Side-chain changes in a minibinder against an AbiEi family antitoxin

The site on the Microcella type IV toxin-antitoxin system AbiEi family antitoxin domain-containing protein posed a problem of mixed chemistry. Aliphatic and aromatic side chains lay among charged groups and loop backbone, so a binder had to cover nonpolar surface without leaving polar atoms unpaired. All structures were models, and every effect on binding was computed from them rather than measured.

Target sequence: MREFFTFEDCIAHHGGIMSRAELLRVGWTSHDVRIGVQYGWLHRLCRGWYGSVDLPAAVRASWAHGGPLACVSALEYLGAISSAGIEAPPHVCRPSRGHRLRYSGPAVVHWSDADANSGDRWCVSLEAALRQAALCAPERMPESTRPGGEPTQWSF

Starting binder sequence: MLLELLIEALARLSEGAKSGNAEETAREVLAELEEAIKNNPYSEHIRKQLRNFMRRIRRRARRAQ

Co-folded model of the target and the binder:
Amino acid sequence: MREFFTFEDCIAHHGGIMSRAELLRVGWTSHDVRIGVQYGWLHRLCRGWYGSVDLPAAVRASWAHGGPLACVSALEYLGAISSAGIEAPPHVCRPSRGHRLRYSGPAVVHWSDADANSGDRWCVSLEAALRQAALCAPERMPESTRPGGEPTQWSF
Amino acid sequence: MLLELLIEALARLSEGAKSGNAEETAREVLAELEEAIKNNPYSEHIRKQLRNFMRRIRRRARRAQ
Repeated sequence: MREFFTFEDCIAHHGGIMSRAELLRVGWTSHDVRIGVQYGWLHRLCRGWYGSVDLPAAVRASWAHGGPLACVSALEYLGAISSAGIEAPPHVCRPSRGHRLRYSGPAVVHWSDADANSGDRWCVSLEAALRQAALCAPERMPESTRPGGEPTQWSF
Repeated sequence: MLLELLIEALARLSEGAKSGNAEETAREVLAELEEAIKNNPYSEHIRKQLRNFMRRIRRRARRAQ
């Protein structure tokens, strides 16, 4: 028995992105999911993952590569740094044992079980994004805000 | 600016942990983050991320006692 009447309500309650297993667990059948994608009531983001039709383009692009926004892409989405502008590849965080995915364009993949689960379904946590960016794209980080230490050792 | 706020918060928390002032530093950083949420028109998504960050800070400070 379903807990929700519509995919819209169901997915919104779960933060906009759900796995197939999560959809089945709350009462949708495999047939329901197939029909919902066919009629555009939810979008298939990548193998086994589905999202709201209202997801921001950056989040959809990230999940086409199998995980949440990471690194500079997370910081750009959150408004913490300016966009790189033209056609930089998205930075995505994936668990180290994620499914093989069909190629969907260039991306910078940050492999980490901990970071992939550190924030929400849309973005890694703020501290994960900062650590990743400090290592991956230090030129994008303000030097005046780098406290006299090594950003990779931010631990508390 | 959000980026600078976060970098400074992490740096202060790290220094506090190294110097044995983890609980005091956490309290100070949490107060500043609360003030930032109160005084800035952050999106709902950003506010949620900041509150989750604050929750992790509180958890870490309790373990340091």

The 65-residue binder met the target through its helices 1 and 3. Each round mutated the baseline, the best design so far, and was compared with it.

Round 1 combined E4Q, L6A and R56Q. Binder E4 had no persistent contact, L6 rested against target L126 and L130, and R56 formed a salt bridge with target E127. The variant was predicted to bind worse and was dropped. It could not be placed reliably on the target. A smaller nonpolar side chain and a lost charge pair were both plausible causes, but the mutations were not separated.

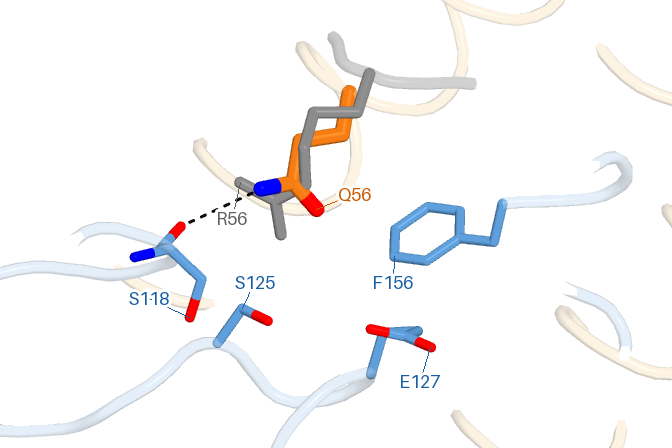
R56Q near target S118, S125, E127 and F156, with the old side chain in gray, the new one in orange and target residues in blue. Throughout, dashed lines are the polar contacts of just the one model drawn; the text follows the consensus of the predictions, so the two can differ.

Round 2 paired L3V with L10F. Binder L3 touched target A80, I81 and P142, while L10 sat among target E127, L130, W154 and F156. By the model, this variant was less likely to bind, and it was set aside. Its position on the target was uncertain. Valine may have been too short, phenylalanine too bulky, or both.

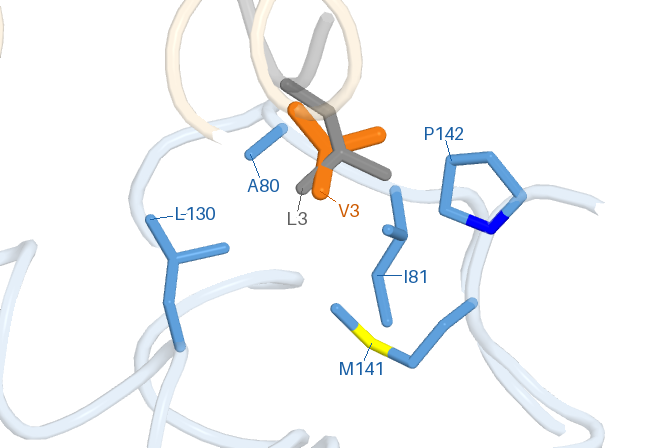
L3V with target A80, I81, L130, M141 and P142.

Round 3 introduced H45R in helix 3, where the histidine lay against target W122. The design was predicted to bind better and became the baseline. The arginine lay along target Y77 and L78 and hydrogen-bonded to Y77, including its backbone. Its long stem and terminal donors probably suited a patch offering both nonpolar surface and acceptors. In helix 1, binder L3 exchanged target A80 for L130 and M141, and binder E4 reached target P142.

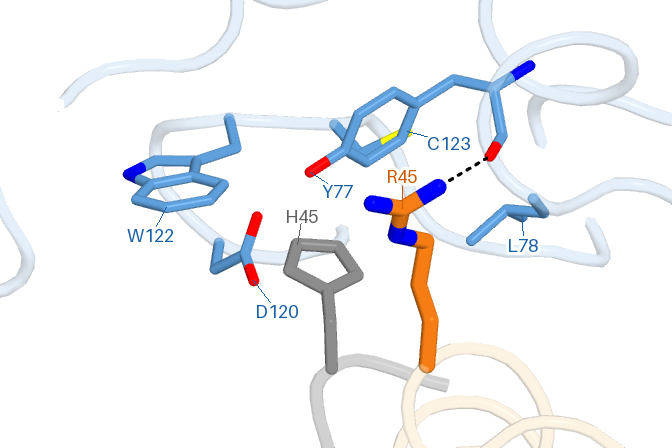
H45R with target Y77, L78, D120, W122 and C123.

In round 4, R45M replaced the arginine that engaged target Y77 and L78. Predicted binding was far worse, so arginine stayed. No dependable arrangement of the complex emerged. Methionine is long and flexible but lacks arginine's charge and donors, which suggested that nonpolar contact alone was insufficient here.

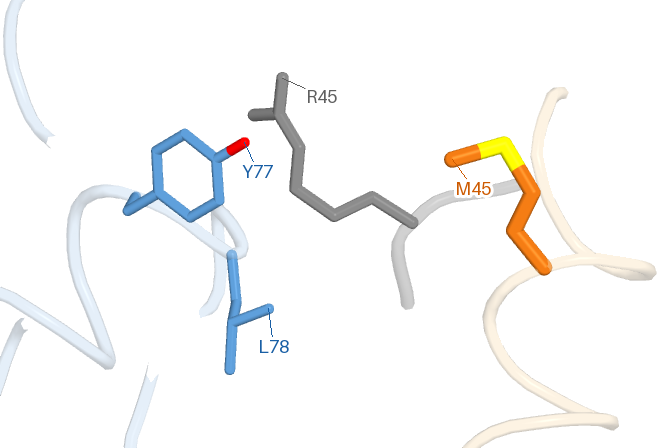
R45M, laid onto the earlier design's pose, with target Y77 and L78.

Round 5 tried R45Y at the same contact with target Y77 and L78. The model made this variant far less likely to bind, and it was discarded. Its placement was also unresolved. Tyrosine can donate a hydrogen bond, but its rigid, neutral ring may not have presented the donor suitably. Lost hydrogen bonds were probably not the whole explanation, since the starting histidine had docked without them.

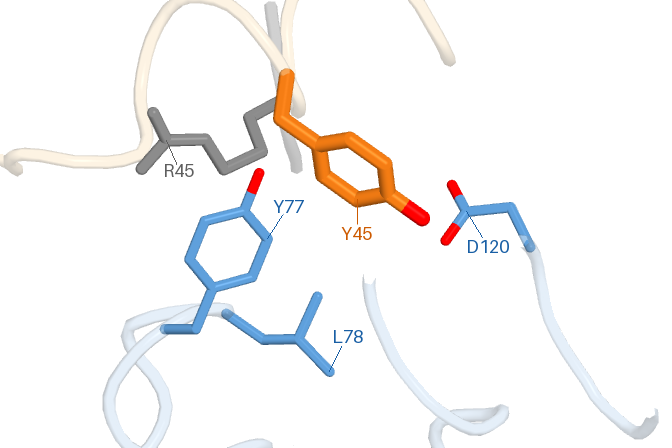
R45Y with target Y77, L78 and D120.

Round 6 made A11K in helix 1, where the alanine only grazed target W154. This design was predicted to bind better and was carried forward. The lysine lay against W154 and donated a hydrogen bond to the backbone of target S144. As with arginine at binder position 45, the likely benefit was a chain that covered an aromatic residue while its charged tip reached a backbone carbonyl.

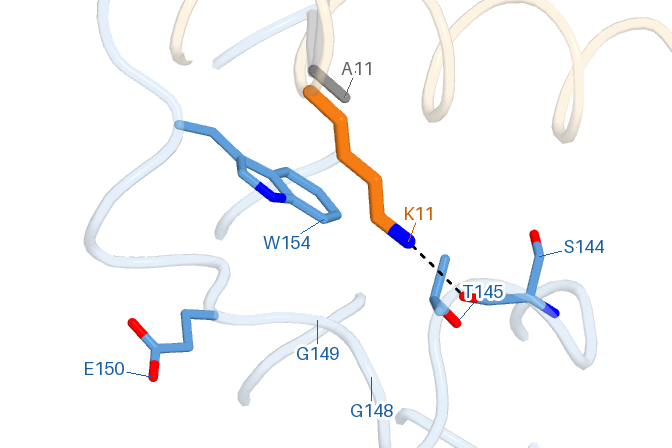
A11K with target S144, T145, G148, G149, E150 and W154.

In round 7, L10E altered the leucine surrounded by target E127, L130, W154 and F156. The variant was far less likely to bind, by the model, and leucine was retained. The complex had no trustworthy geometry. A carboxylate would probably be costly to bury among these nonpolar side chains and could also be repelled by E127.

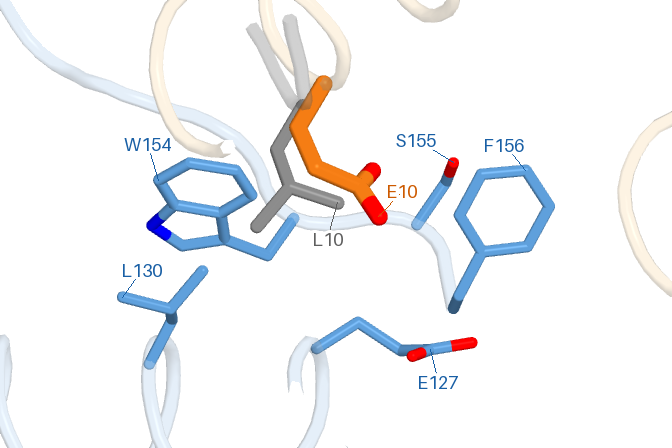
L10E with target E127, L130, W154, S155 and F156.

Round 8 shortened an acidic side chain with E4D, at a position touching target P142. Predicted binding was essentially unchanged, and the baseline kept glutamate. The aspartate preserved the P142 contact and added a hydrogen bond to target S144. That bond may have done little more than replace one to water.

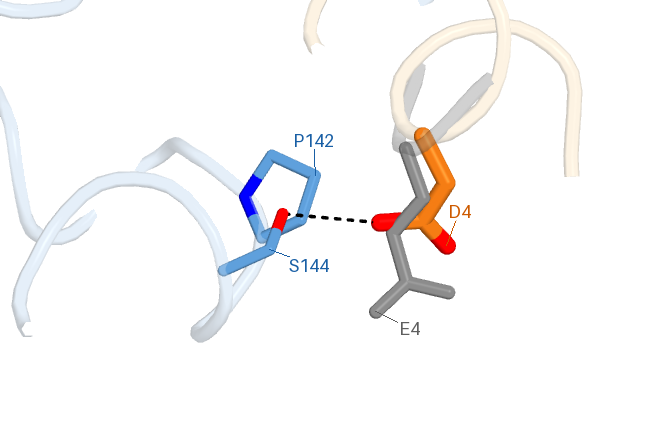
E4D with target P142 and S144.

Round 9 tested L13V, where the leucine leaned on target F156. The variant was predicted to bind worse and was not kept. Valine no longer held contact with the target, probably because it was too short to reach the ring. Helix 3 gained contacts with target V124 and L126, but binder L10, S14 and R45 lost theirs with target E127, Q153 and L78, respectively.

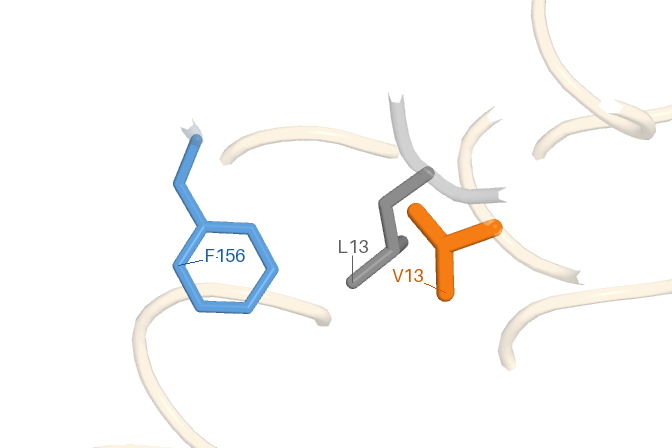
L13V with target F156.

Round 10 combined E8D in helix 1 with A36L in helix 2. Neither original residue contacted the target consistently. The model rated the pair more likely to bind, and both entered the baseline. Binder D8 formed a salt bridge with target R146, while L36 stayed out of contact. Binder K11 and R12 also came against R146, with K11 hydrogen-bonding to its backbone. Closer engagement of this loop was a plausible reason, although an indirect contribution from A36L could not be excluded.

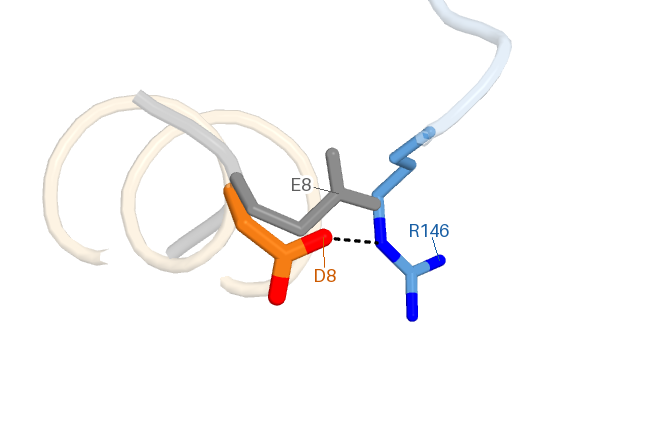
E8D with target R146.

In round 11, I7V trimmed a side chain that touched target M141, P142 and W154. The design was predicted to bind about as well as before, and isoleucine remained. Valine kept P142 and W154 but lost M141, and a salt bridge between binder E15 and target R146 disappeared. The smaller branched side chain apparently still covered enough of the patch.

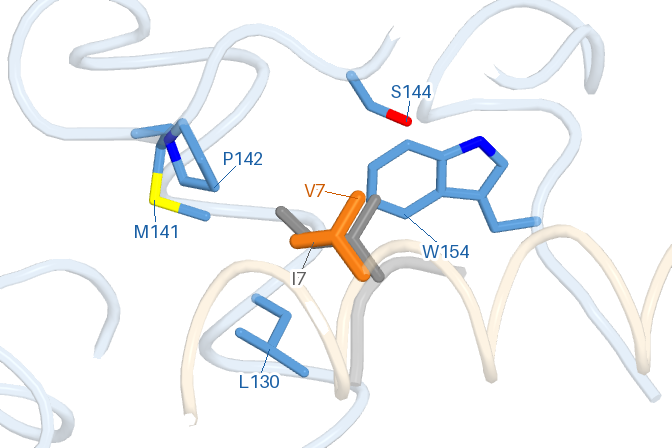
I7V with target L130, M141, P142, S144 and W154.

Round 12 brought together K18D, R45I and R60K. Binder K18 brushed target Q153, R45 lay on target Y77 and L78 with a hydrogen bond to the Y77 backbone, and R60 rested on target F156. The combination was predicted to bind far worse and was rejected. The model found no convincing way to dock it. Losing R45 was a likely contributor, given rounds 4 and 5, but the other mutations may also have mattered.

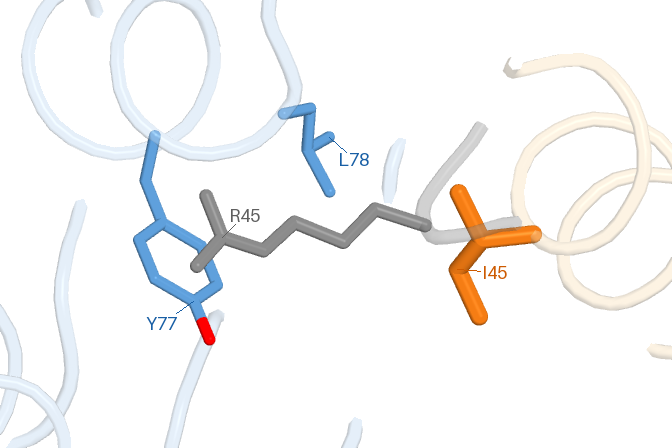
R45I, laid onto the earlier design's pose, with target Y77 and L78.

Round 13 comprised E32D, K38E and L50I. Binder E32 and K38, in helix 2, had no lasting target contacts, and L50 only skimmed target L126. By the model, the new design was more likely to bind, and it replaced the baseline. D32 and E38 remained out of contact, and I50 met L126 just as lightly. The contacts did not explain the gain, and no single mutation could be credited.

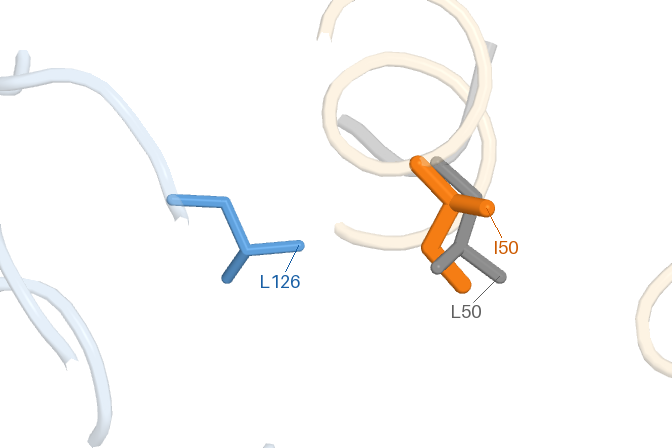
L50I with target L126.

Round 14 paired S14E with N21R. Binder S14 hydrogen-bonded to the backbone of target Q153, whereas N21 made no regular contact. Binding was predicted to be far worse, and neither mutation was adopted. E14 touched Q153 without the hydrogen bond, and R21 did not engage the target. Binder K11 moved its backbone bond from target R146 to S144, and binder R12 left R146. Replacing a small donor with a larger carboxylate may have displaced the target loop, though S14E was not tested alone.

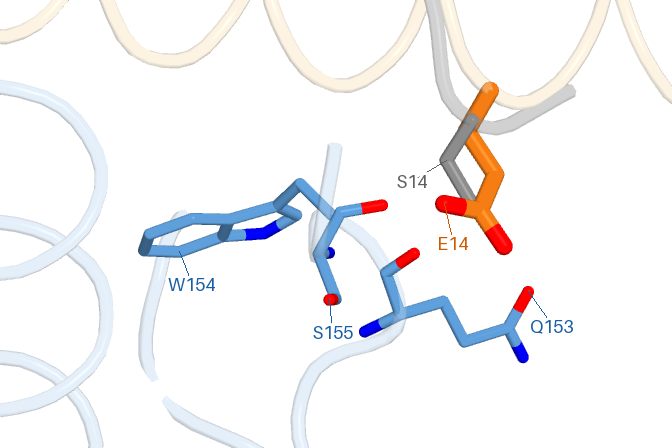
S14E with target Q153, W154 and S155.

Round 15 combined I7N, K11N and R56Y. Binder I7 contacted target M141, P142 and W154. Binder K11 lay against target R146, G148 and W154 and bonded to the R146 backbone, and R56 paired with target E127. This variant was far less likely to bind, by the model, and was abandoned. N7 lost M141, N11 made only a hydrogen bond to W154, and Y56 touched E127 and target F156 without a salt bridge. Binder R45 gained a salt bridge to target D120, but binder R12 left R146. Polarity at position 7, shorter reach at 11 and lost charge at 56 could each have contributed.

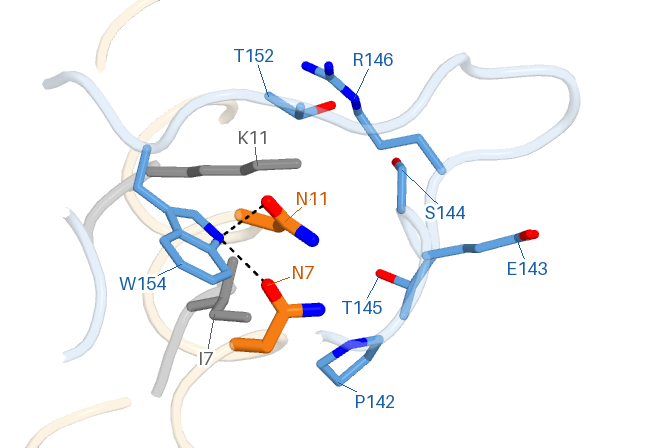
K11N and I7N with target P142, E143, S144, T145, R146, T152 and W154.

Round 16 applied I7V, N40G and Q49A. Binder I7 touched target M141, P142 and W154, N40 sat in a loop without sustained contact, and Q49 met target L78. The variant was about as likely to bind, by the model, so the baseline stood. V7 again lost M141, G40 stayed clear of the target, and A49 still reached L78. Binder R45 lost a hydrogen bond to target Y77 but kept the one to its backbone. These smaller residues appeared tolerable together.

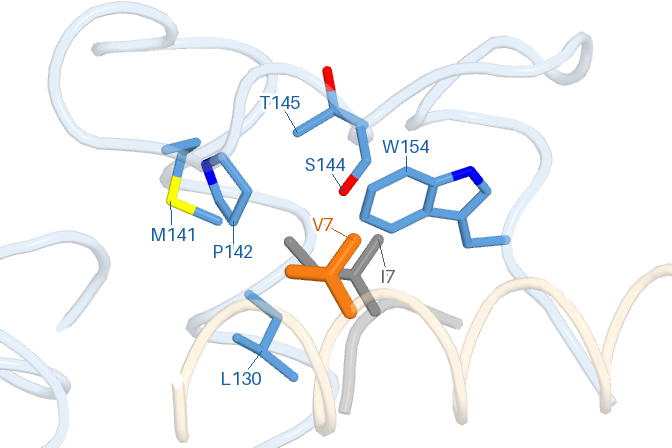
I7V with target L130, M141, P142, S144, T145 and W154.

The best design was that of round 13, carrying E8D, A11K, E32D, A36L, K38E, H45R and L50I. It was predicted to bind far better than the starting design, and its interface was modeled with confidence.

Final binder sequence: MLLELLIDALKRLSEGAKSGNAEETAREVLADLEELIENNPYSERIRKQIRNFMRRIRRRARRAQ

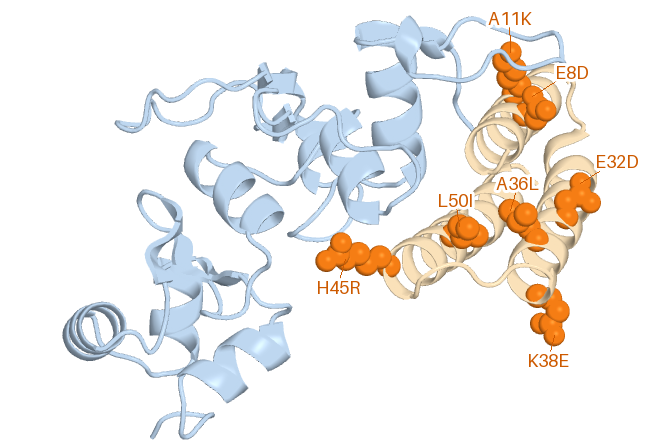
The final complex, with the target in pale blue, the binder in pale orange and side chains that differ from the start as orange spheres.

The predictions favored a nonpolar center built from binder L3, L6, I7, L10 and L13, with F53 and I57, covering target I81, L126, L130, M141, P142, W154 and F156. Position 7 accepted valine, but glutamate at 10 and valine at 13 were disfavored. Around this center, the clearest preferences were for long, positively charged side chains that could both cover an aromatic residue and reach target backbone: arginine at 45 for Y77, and lysine at 11 for W154 and the neighboring loop. Methionine and tyrosine were poor substitutes at 45, whereas position 4 took either acidic residue. On weaker evidence from combined mutations, the predictions also favored aspartate at 8 facing target R146, serine at 14 for the target Q153 backbone and arginine at 56 opposite target E127, and argued against shortening the leucines at 3 and 6 or enlarging the one at 10.